# Side-chain recognition between a nanobody and a DUF465 domain-containing protein

A surface that mixes charge with hydrocarbon poses a difficult problem: a binder must cover the nonpolar patches without stranding a charged group or confronting it with a like charge. The largely helical site studied here, on a DUF465 domain-containing protein, was such a surface, with leucines and an isoleucine set among arginines, lysines and glutamates.

Target sequence: MTIEARVRELDQRHQSLKSIIAREERSPSVDSLYLKELKRKKLKLKEEIERIKTVQRQELETIQ

Starting nanobody (VHH): QVQLQESGGGLVQPGGSLRLSCAASGFTLSGYDMSWVRQAPGEGREWVSDILGRLRLIFYADSVKGRFTIARDNVKNTLYLLMDSLKSDDTAVYYCARRGPDQWYRAFSYDHWGQGTQVTVSS

Here is the predicted structure of the unmutated complex.
């Protein structure tokens, strides 16, 4: 699986999760612990996307 | 001994529908984050859909959104992929895969795989 495909996969999840969080924040019945866990997963996902991009940049620099 | 057994693949015409099943044993599906992943001939594996066990969240790849539905039957301990409006691009071997703990945020990070079931969409 290519780096671009991995980033695309994670970005699709990140965008979907962002939409879910926005909807849950508007819900009067939302469980605050559930919402906190969603936000934690979103943060971890963003961190992983940035980690992959950092590794990709380092690998390209090594090739030259 | 964790096992995943896919079934329900076959030959269908474009626009057709199929339901894939993944029978799980050795663990409880609802406690794990599960995925459908597919591999077309001569291509790498492509993530299709996730269902997160404890959060009960569902995600789809953009290429299948609106056409495929992931579902889970906790009584039968079985994962499903309901596929509608099938296209030739959907031709692939479809795998059921389990993610390890705290691995959902990682791309292509799975600790167990099924053997796969072939889906062929032929015009």

All structures and changes in binding described here were computed, and none was measured. Residues are numbered sequentially along each chain, and CDR1 to CDR3 are the nanobody's binding loops. Each step mutated the current lead, the best binder so far, and was judged against it.

Step 1. For p.Leu52Val with p.Leu57Lys, both in CDR2, the model expected binding to fall. Leu57 had rested against target Ile20 and Leu38, whereas Leu52 had no lasting contact. A charge on that nonpolar patch may have been costly, but the variant could not be placed reliably, and neither mutation was tested alone. The starting design remained the current lead.

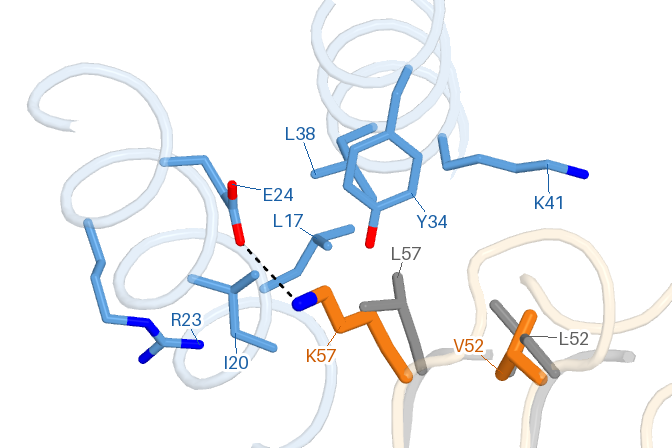
The p.Leu57Lys and p.Leu52Val sites, with old side chains gray, new ones orange and target residues, including Ile20, Leu38 and Lys41, blue. Each close-up shows one of several predicted models, with close polar atoms joined by dashes; the text goes by what most predictions agree on, which may be fewer bonds.

Step 2. All told, the p.Asp50Ser variant was predicted to bind far more weakly, and it was dropped. Asp50 in CDR2 had formed a salt bridge with target Arg13, which a neutral serine cannot reproduce. No dependable pose emerged, but loss of that charge pair was the likely cause.

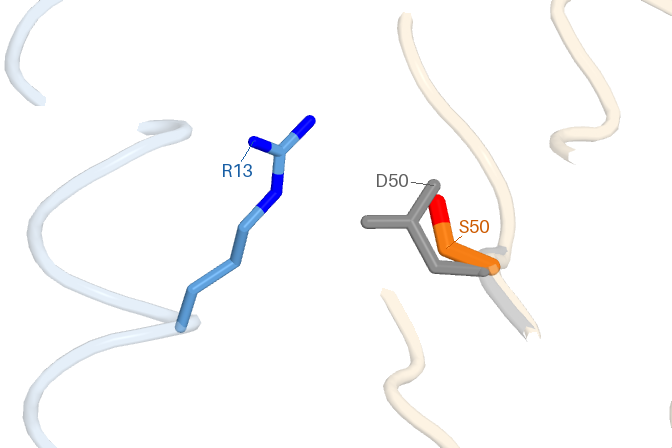
p.Asp50Ser beside target Arg13, with the variant laid onto the earlier design's pose.

Step 3. The CDR3 mutation p.Phe108Leu left predicted affinity about level and was not kept. Phe108 had touched target Met1, while leucine found no steady partner. Other contacts came and went, including a new salt bridge from binder Asp33 to target Lys41. The ring's contact with Met1 appeared dispensable.

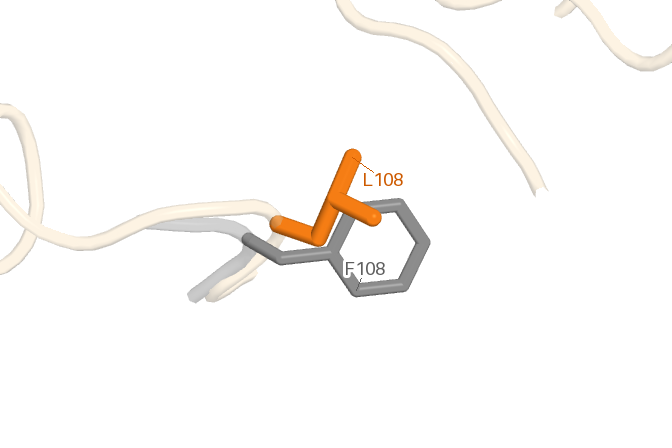
p.Phe108Leu, with the old binder laid onto the new pose and no target residue near enough to draw.

Step 4. For p.Arg99Asp in CDR3, the model expected binding to rise. Arg99 had paired with target Glu9 but also lay near the positive target Arg13. Aspartate made no persistent contact, so relief of repulsion plausibly outweighed the lost salt bridge. This variant became the current lead.

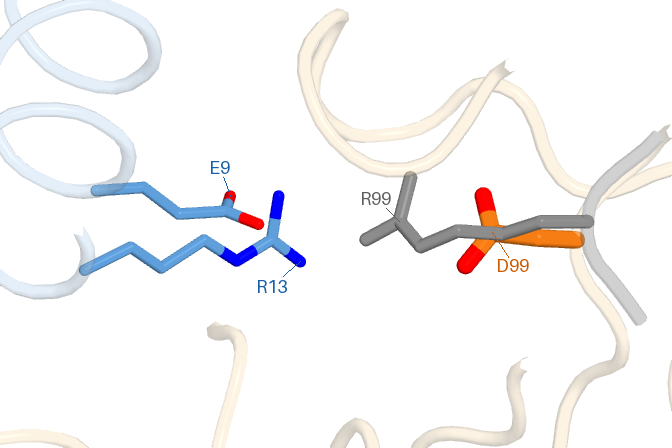
p.Arg99Asp with target Glu9 and Arg13.

Step 5. The p.Tyr110Ala variant was predicted to bind much as the current lead did, and was set aside. Tyr110 in CDR3 had only grazed target Arg13, and alanine made no steady contact. With both gains and losses elsewhere, the large side chain seemed to contribute little in this setting.

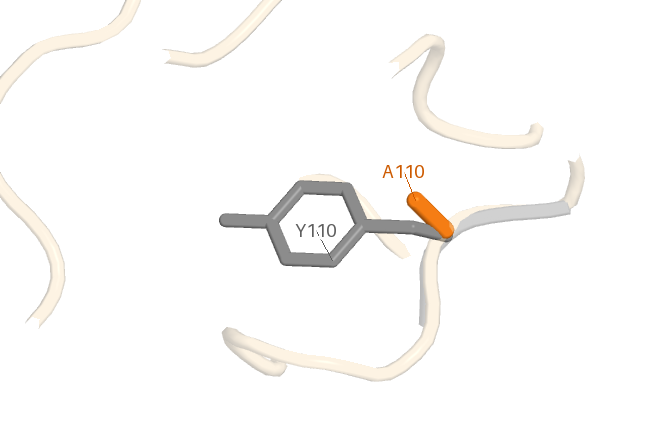
p.Tyr110Ala, with the old binder superimposed on the new pose and no target residue within drawing range.

Step 6. With p.Leu55Pro in CDR2, computed affinity went sharply up, and the mutation was carried forward. Proline lay against target Tyr34, Glu37 and Lys41, just as leucine had, so the contacts did not explain the gain. Its ring restricts the backbone and may have held the loop in a shape suited to binding.

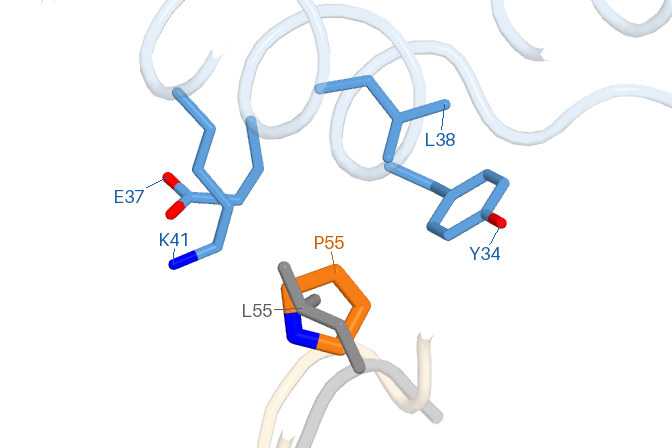
p.Leu55Pro among target Tyr34, Glu37, Leu38 and Lys41.

Step 7. For p.Pro55Val with p.Ile58Thr, both in CDR2, the model expected weaker binding, and neither was retained. Valine still met target Tyr34 and Lys41 but exchanged Glu37 for Leu38. Binder position 58 had no regular contact before or after. Losing proline's rigidity would fit the result, although an indirect effect of the threonine could not be excluded.

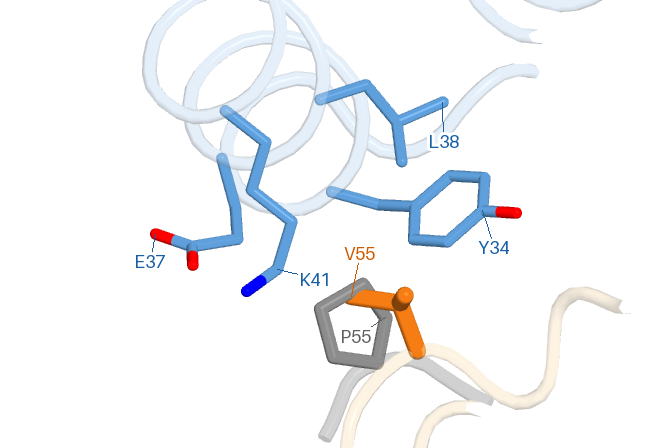
p.Pro55Val with target Tyr34, Glu37, Leu38 and Lys41.

Step 8. Overall, the p.Arg106Lys variant bound about equally well in the model, and the current lead stood. Arg106 in CDR3 had leaned on target Glu48 and formed a salt bridge with it, while lying close to target Arg51. Lysine kept only the packing, so the loss of an attraction and a repulsion may have roughly cancelled.

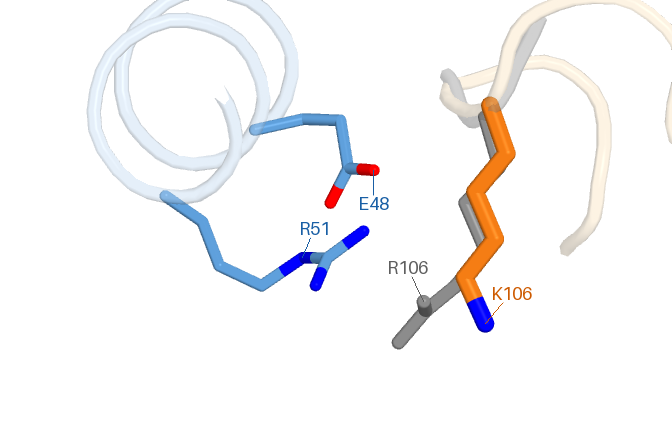
p.Arg106Lys with target Glu48 and Arg51.

Step 9. The CDR2 mutation p.Phe59Leu sent predicted affinity down and was discarded. Both side chains covered target Ser16 and Leu17, but the broad aromatic ring may have fitted the helix more closely. Contacts also changed elsewhere: among several gains and losses, binder Asp62 let go of target Gln12.

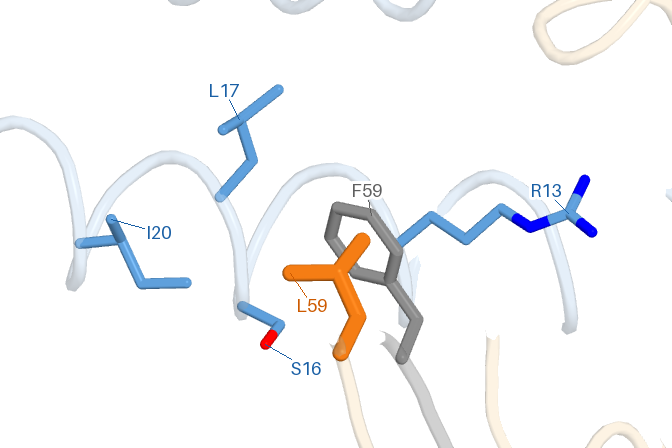
p.Phe59Leu against target Arg13, Ser16, Leu17 and Ile20.

Step 10. For p.Pro55Asp, the model expected binding to fall steeply, so proline stayed. Aspartate gained a salt bridge to target Lys41, but lost the packing on target Tyr34 and brought its charge near target Glu37. Binder Asp102 also lost its bridge to target Lys44. One new ion pair apparently could not repay the repulsion, lost contacts and added flexibility.

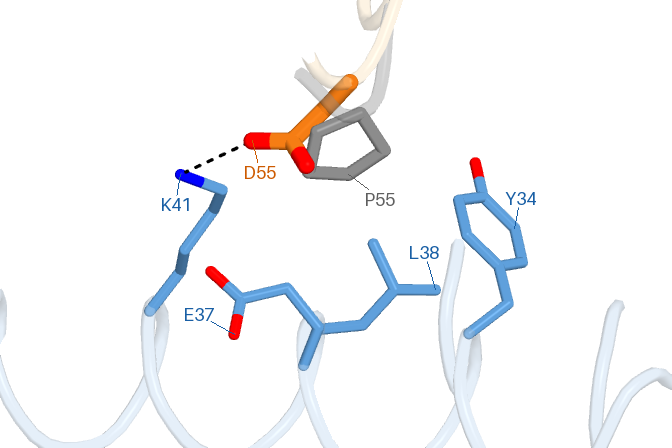
p.Pro55Asp near target Tyr34, Glu37, Leu38 and Lys41.

Step 11. On balance, the p.Phe59Asp variant was predicted to bind far more weakly, and it was not adopted. A hydrogen bond to target Ser16 replaced the packing on Ser16 and Leu17, and the binder shifted, rearranging other contacts. A small carboxylate was probably a poor cover for this partly nonpolar surface.

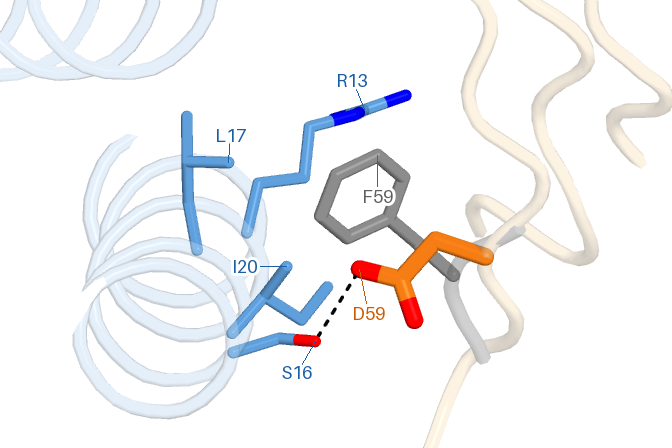
p.Phe59Asp with target Arg13, Ser16, Leu17 and Ile20.

Step 12. With p.Leu52Arg and p.Phe59Trp together, computed affinity dropped sharply, and both were left behind. In the current lead, Leu52 had touched target Lys41, and Phe59 target Ser16 and Leu17. The arginine might have been repelled by the lysine, or the tryptophan might have been too bulky. Without a trustworthy pose or separate variants, the cause remained open.

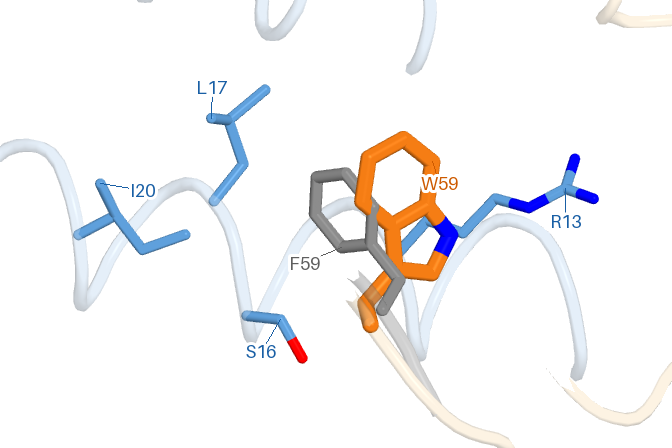
p.Phe59Trp near target Arg13, Ser16, Leu17 and Ile20, with the variant laid onto the earlier design's pose.

Step 13. For p.Phe108Arg, the model expected a large loss of binding, and the current lead was unchanged. Phe108 by then rested on target Glu9, whereas the arginine sat near target Arg6, and other CDR3 contacts with target Lys44 and Glu48 disappeared. Since leucine had been tolerated earlier, the positive charge was a likelier cause than removal of the ring.

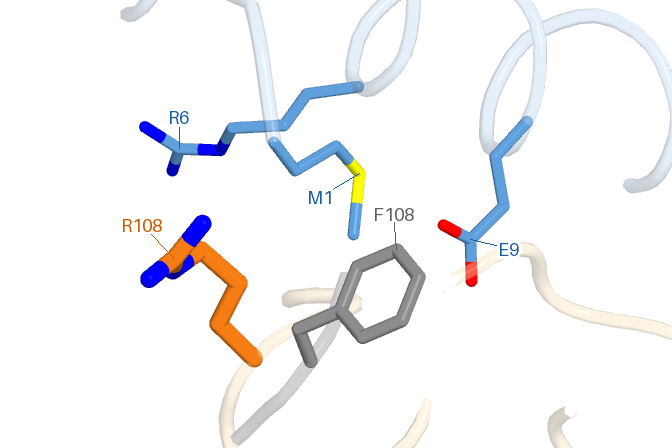
p.Phe108Arg with target Met1, Arg6 and Glu9.

Step 14. The p.Arg106Gly variant was modelled as binding much more weakly and went no further. Glycine removed the side chain that had engaged target Glu48, and the complex could not be modelled with confidence. Given that lysine had sufficed, the position seemed to need a long, perhaps positive, side chain, or a backbone less flexible than glycine's.

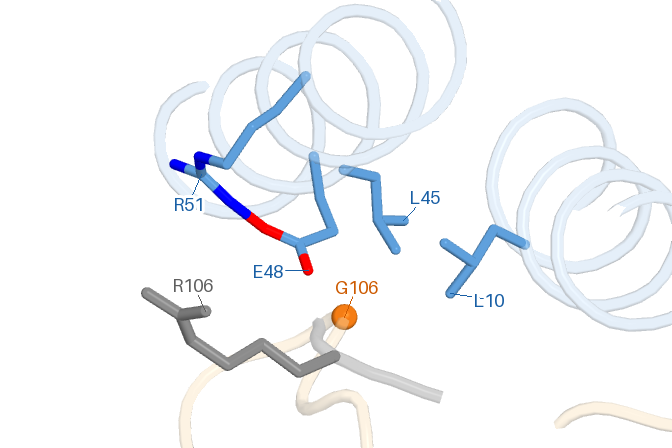
p.Arg106Gly with target Leu10, Leu45, Glu48 and Arg51.

Step 15. With p.Leu57Ala in CDR2 and p.Trp104Glu in CDR3, predicted affinity went up, and both entered the current lead. Leu57 had packed against target Leu38, while alanine merely brushed target Ile20. Trp104 had lain against target Arg13, Lys41 and Leu45, with a backbone hydrogen bond to Arg13, whereas glutamate held no steady contact. The binder shifted, losing the packing of its Tyr105 but gaining salt bridges from Asp33 to target Lys41 and from Arg54 to target Glu37. The new seating may have matched charges better, though neither mutation could be credited alone.

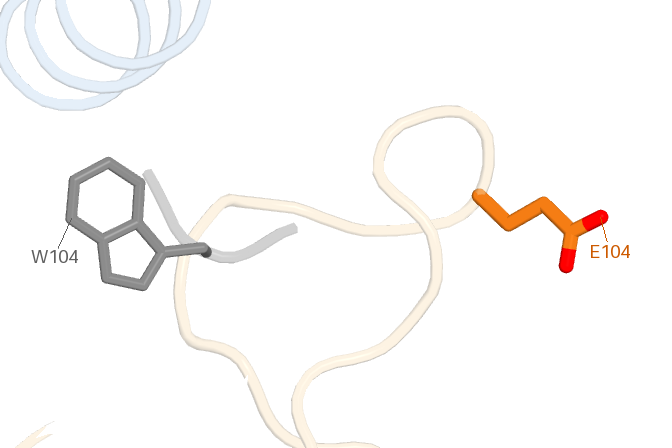
p.Trp104Glu, with the old binder laid onto the new pose and no target residue close enough to show.

Step 16. For p.Phe59Tyr, the model expected binding to fall a long way, and phenylalanine was kept. Tyrosine preserved the contacts with target Arg13 and Ser16 but lost Leu17, and binder Asp62 no longer packed against target Gln12. The added hydroxyl may have been too polar or too bulky to let the ring settle.

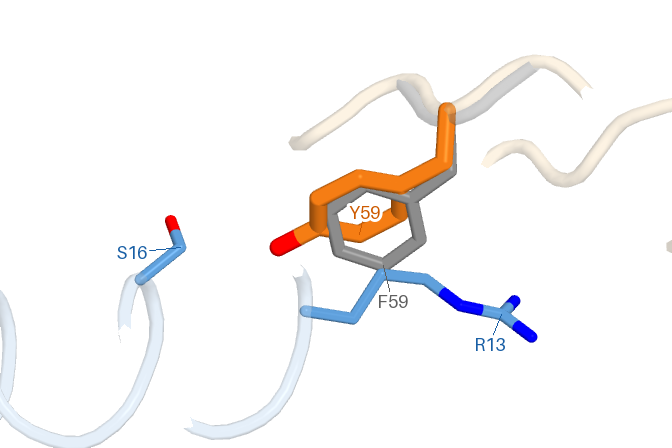
p.Phe59Tyr with target Arg13 and Ser16, the old binder laid onto the new pose.

Step 17. All told, the variant with p.Ser35Lys in CDR1 and p.Arg106Lys was predicted to bind far more weakly, and it was rejected. Ser35 had lightly touched target Arg13, where lysine now placed a like charge. Lys106 lost arginine's packing on target Glu48 and Arg51, and the shifted binder gave up hydrogen bonds to target Arg6, Glu9 and Arg13. The neutral result of step 8 cast suspicion on Lys35, but the pose had changed since then, so either mutation could have contributed.

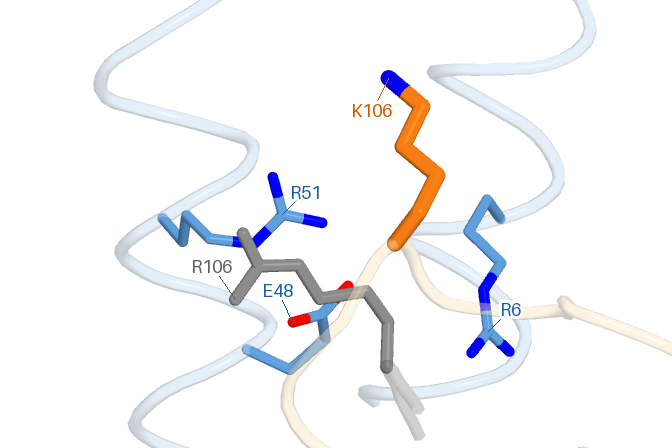
p.Arg106Lys with target Arg6, Glu48 and Arg51.

The best design overall came from step 15 and carried p.Leu55Pro, p.Leu57Ala, p.Arg99Asp and p.Trp104Glu. It was predicted to bind far better than the starting nanobody, through a confidently modelled interface.

Final sequence: QVQLQESGGGLVQPGGSLRLSCAASGFTLSGYDMSWVRQAPGEGREWVSDILGRPRAIFYADSVKGRFTIARDNVKNTLYLLMDSLKSDDTAVYYCARDGPDQEYRAFSYDHWGQGTQVTVSS

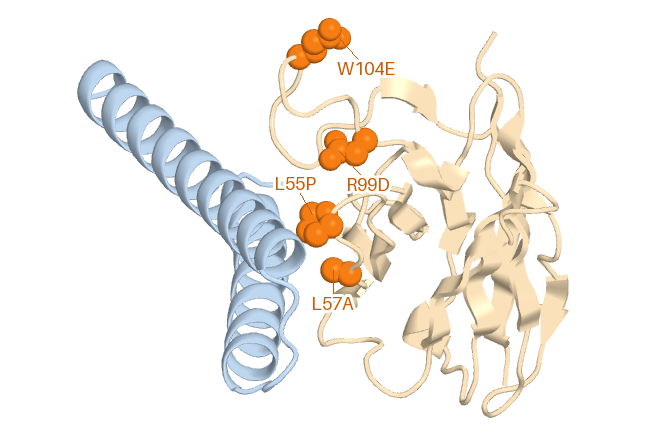
The final complex, with the target pale blue, the binder pale orange and side chains that differ from the start as orange spheres.

The predictions favored a binder that accommodated target Arg13, with an acidic partner at binder position 50 and, in the final model, Trp47, Phe59, Phe108 and Tyr110 around it. They preferred phenylalanine at binder position 59, against target Ser16 and Leu17, over leucine, aspartate or tyrosine. At position 55 they preferred proline, facing target Tyr34, Glu37, Leu38 and Lys41 and flanked by salt bridges from binder Asp33 and Arg54. Position 106 called for a long side chain toward target Glu48, most safely arginine, and position 108 for a nonpolar one. Alanine at 57 and glutamate at 104 were supported only as a pair.

The predictions argued against extra positive charge near target Arg13 or Arg6, aspartate at binder position 55 or 59, and glycine at 106. On this densely charged surface, a salt bridge appeared to be worth less when it also brought like charges together.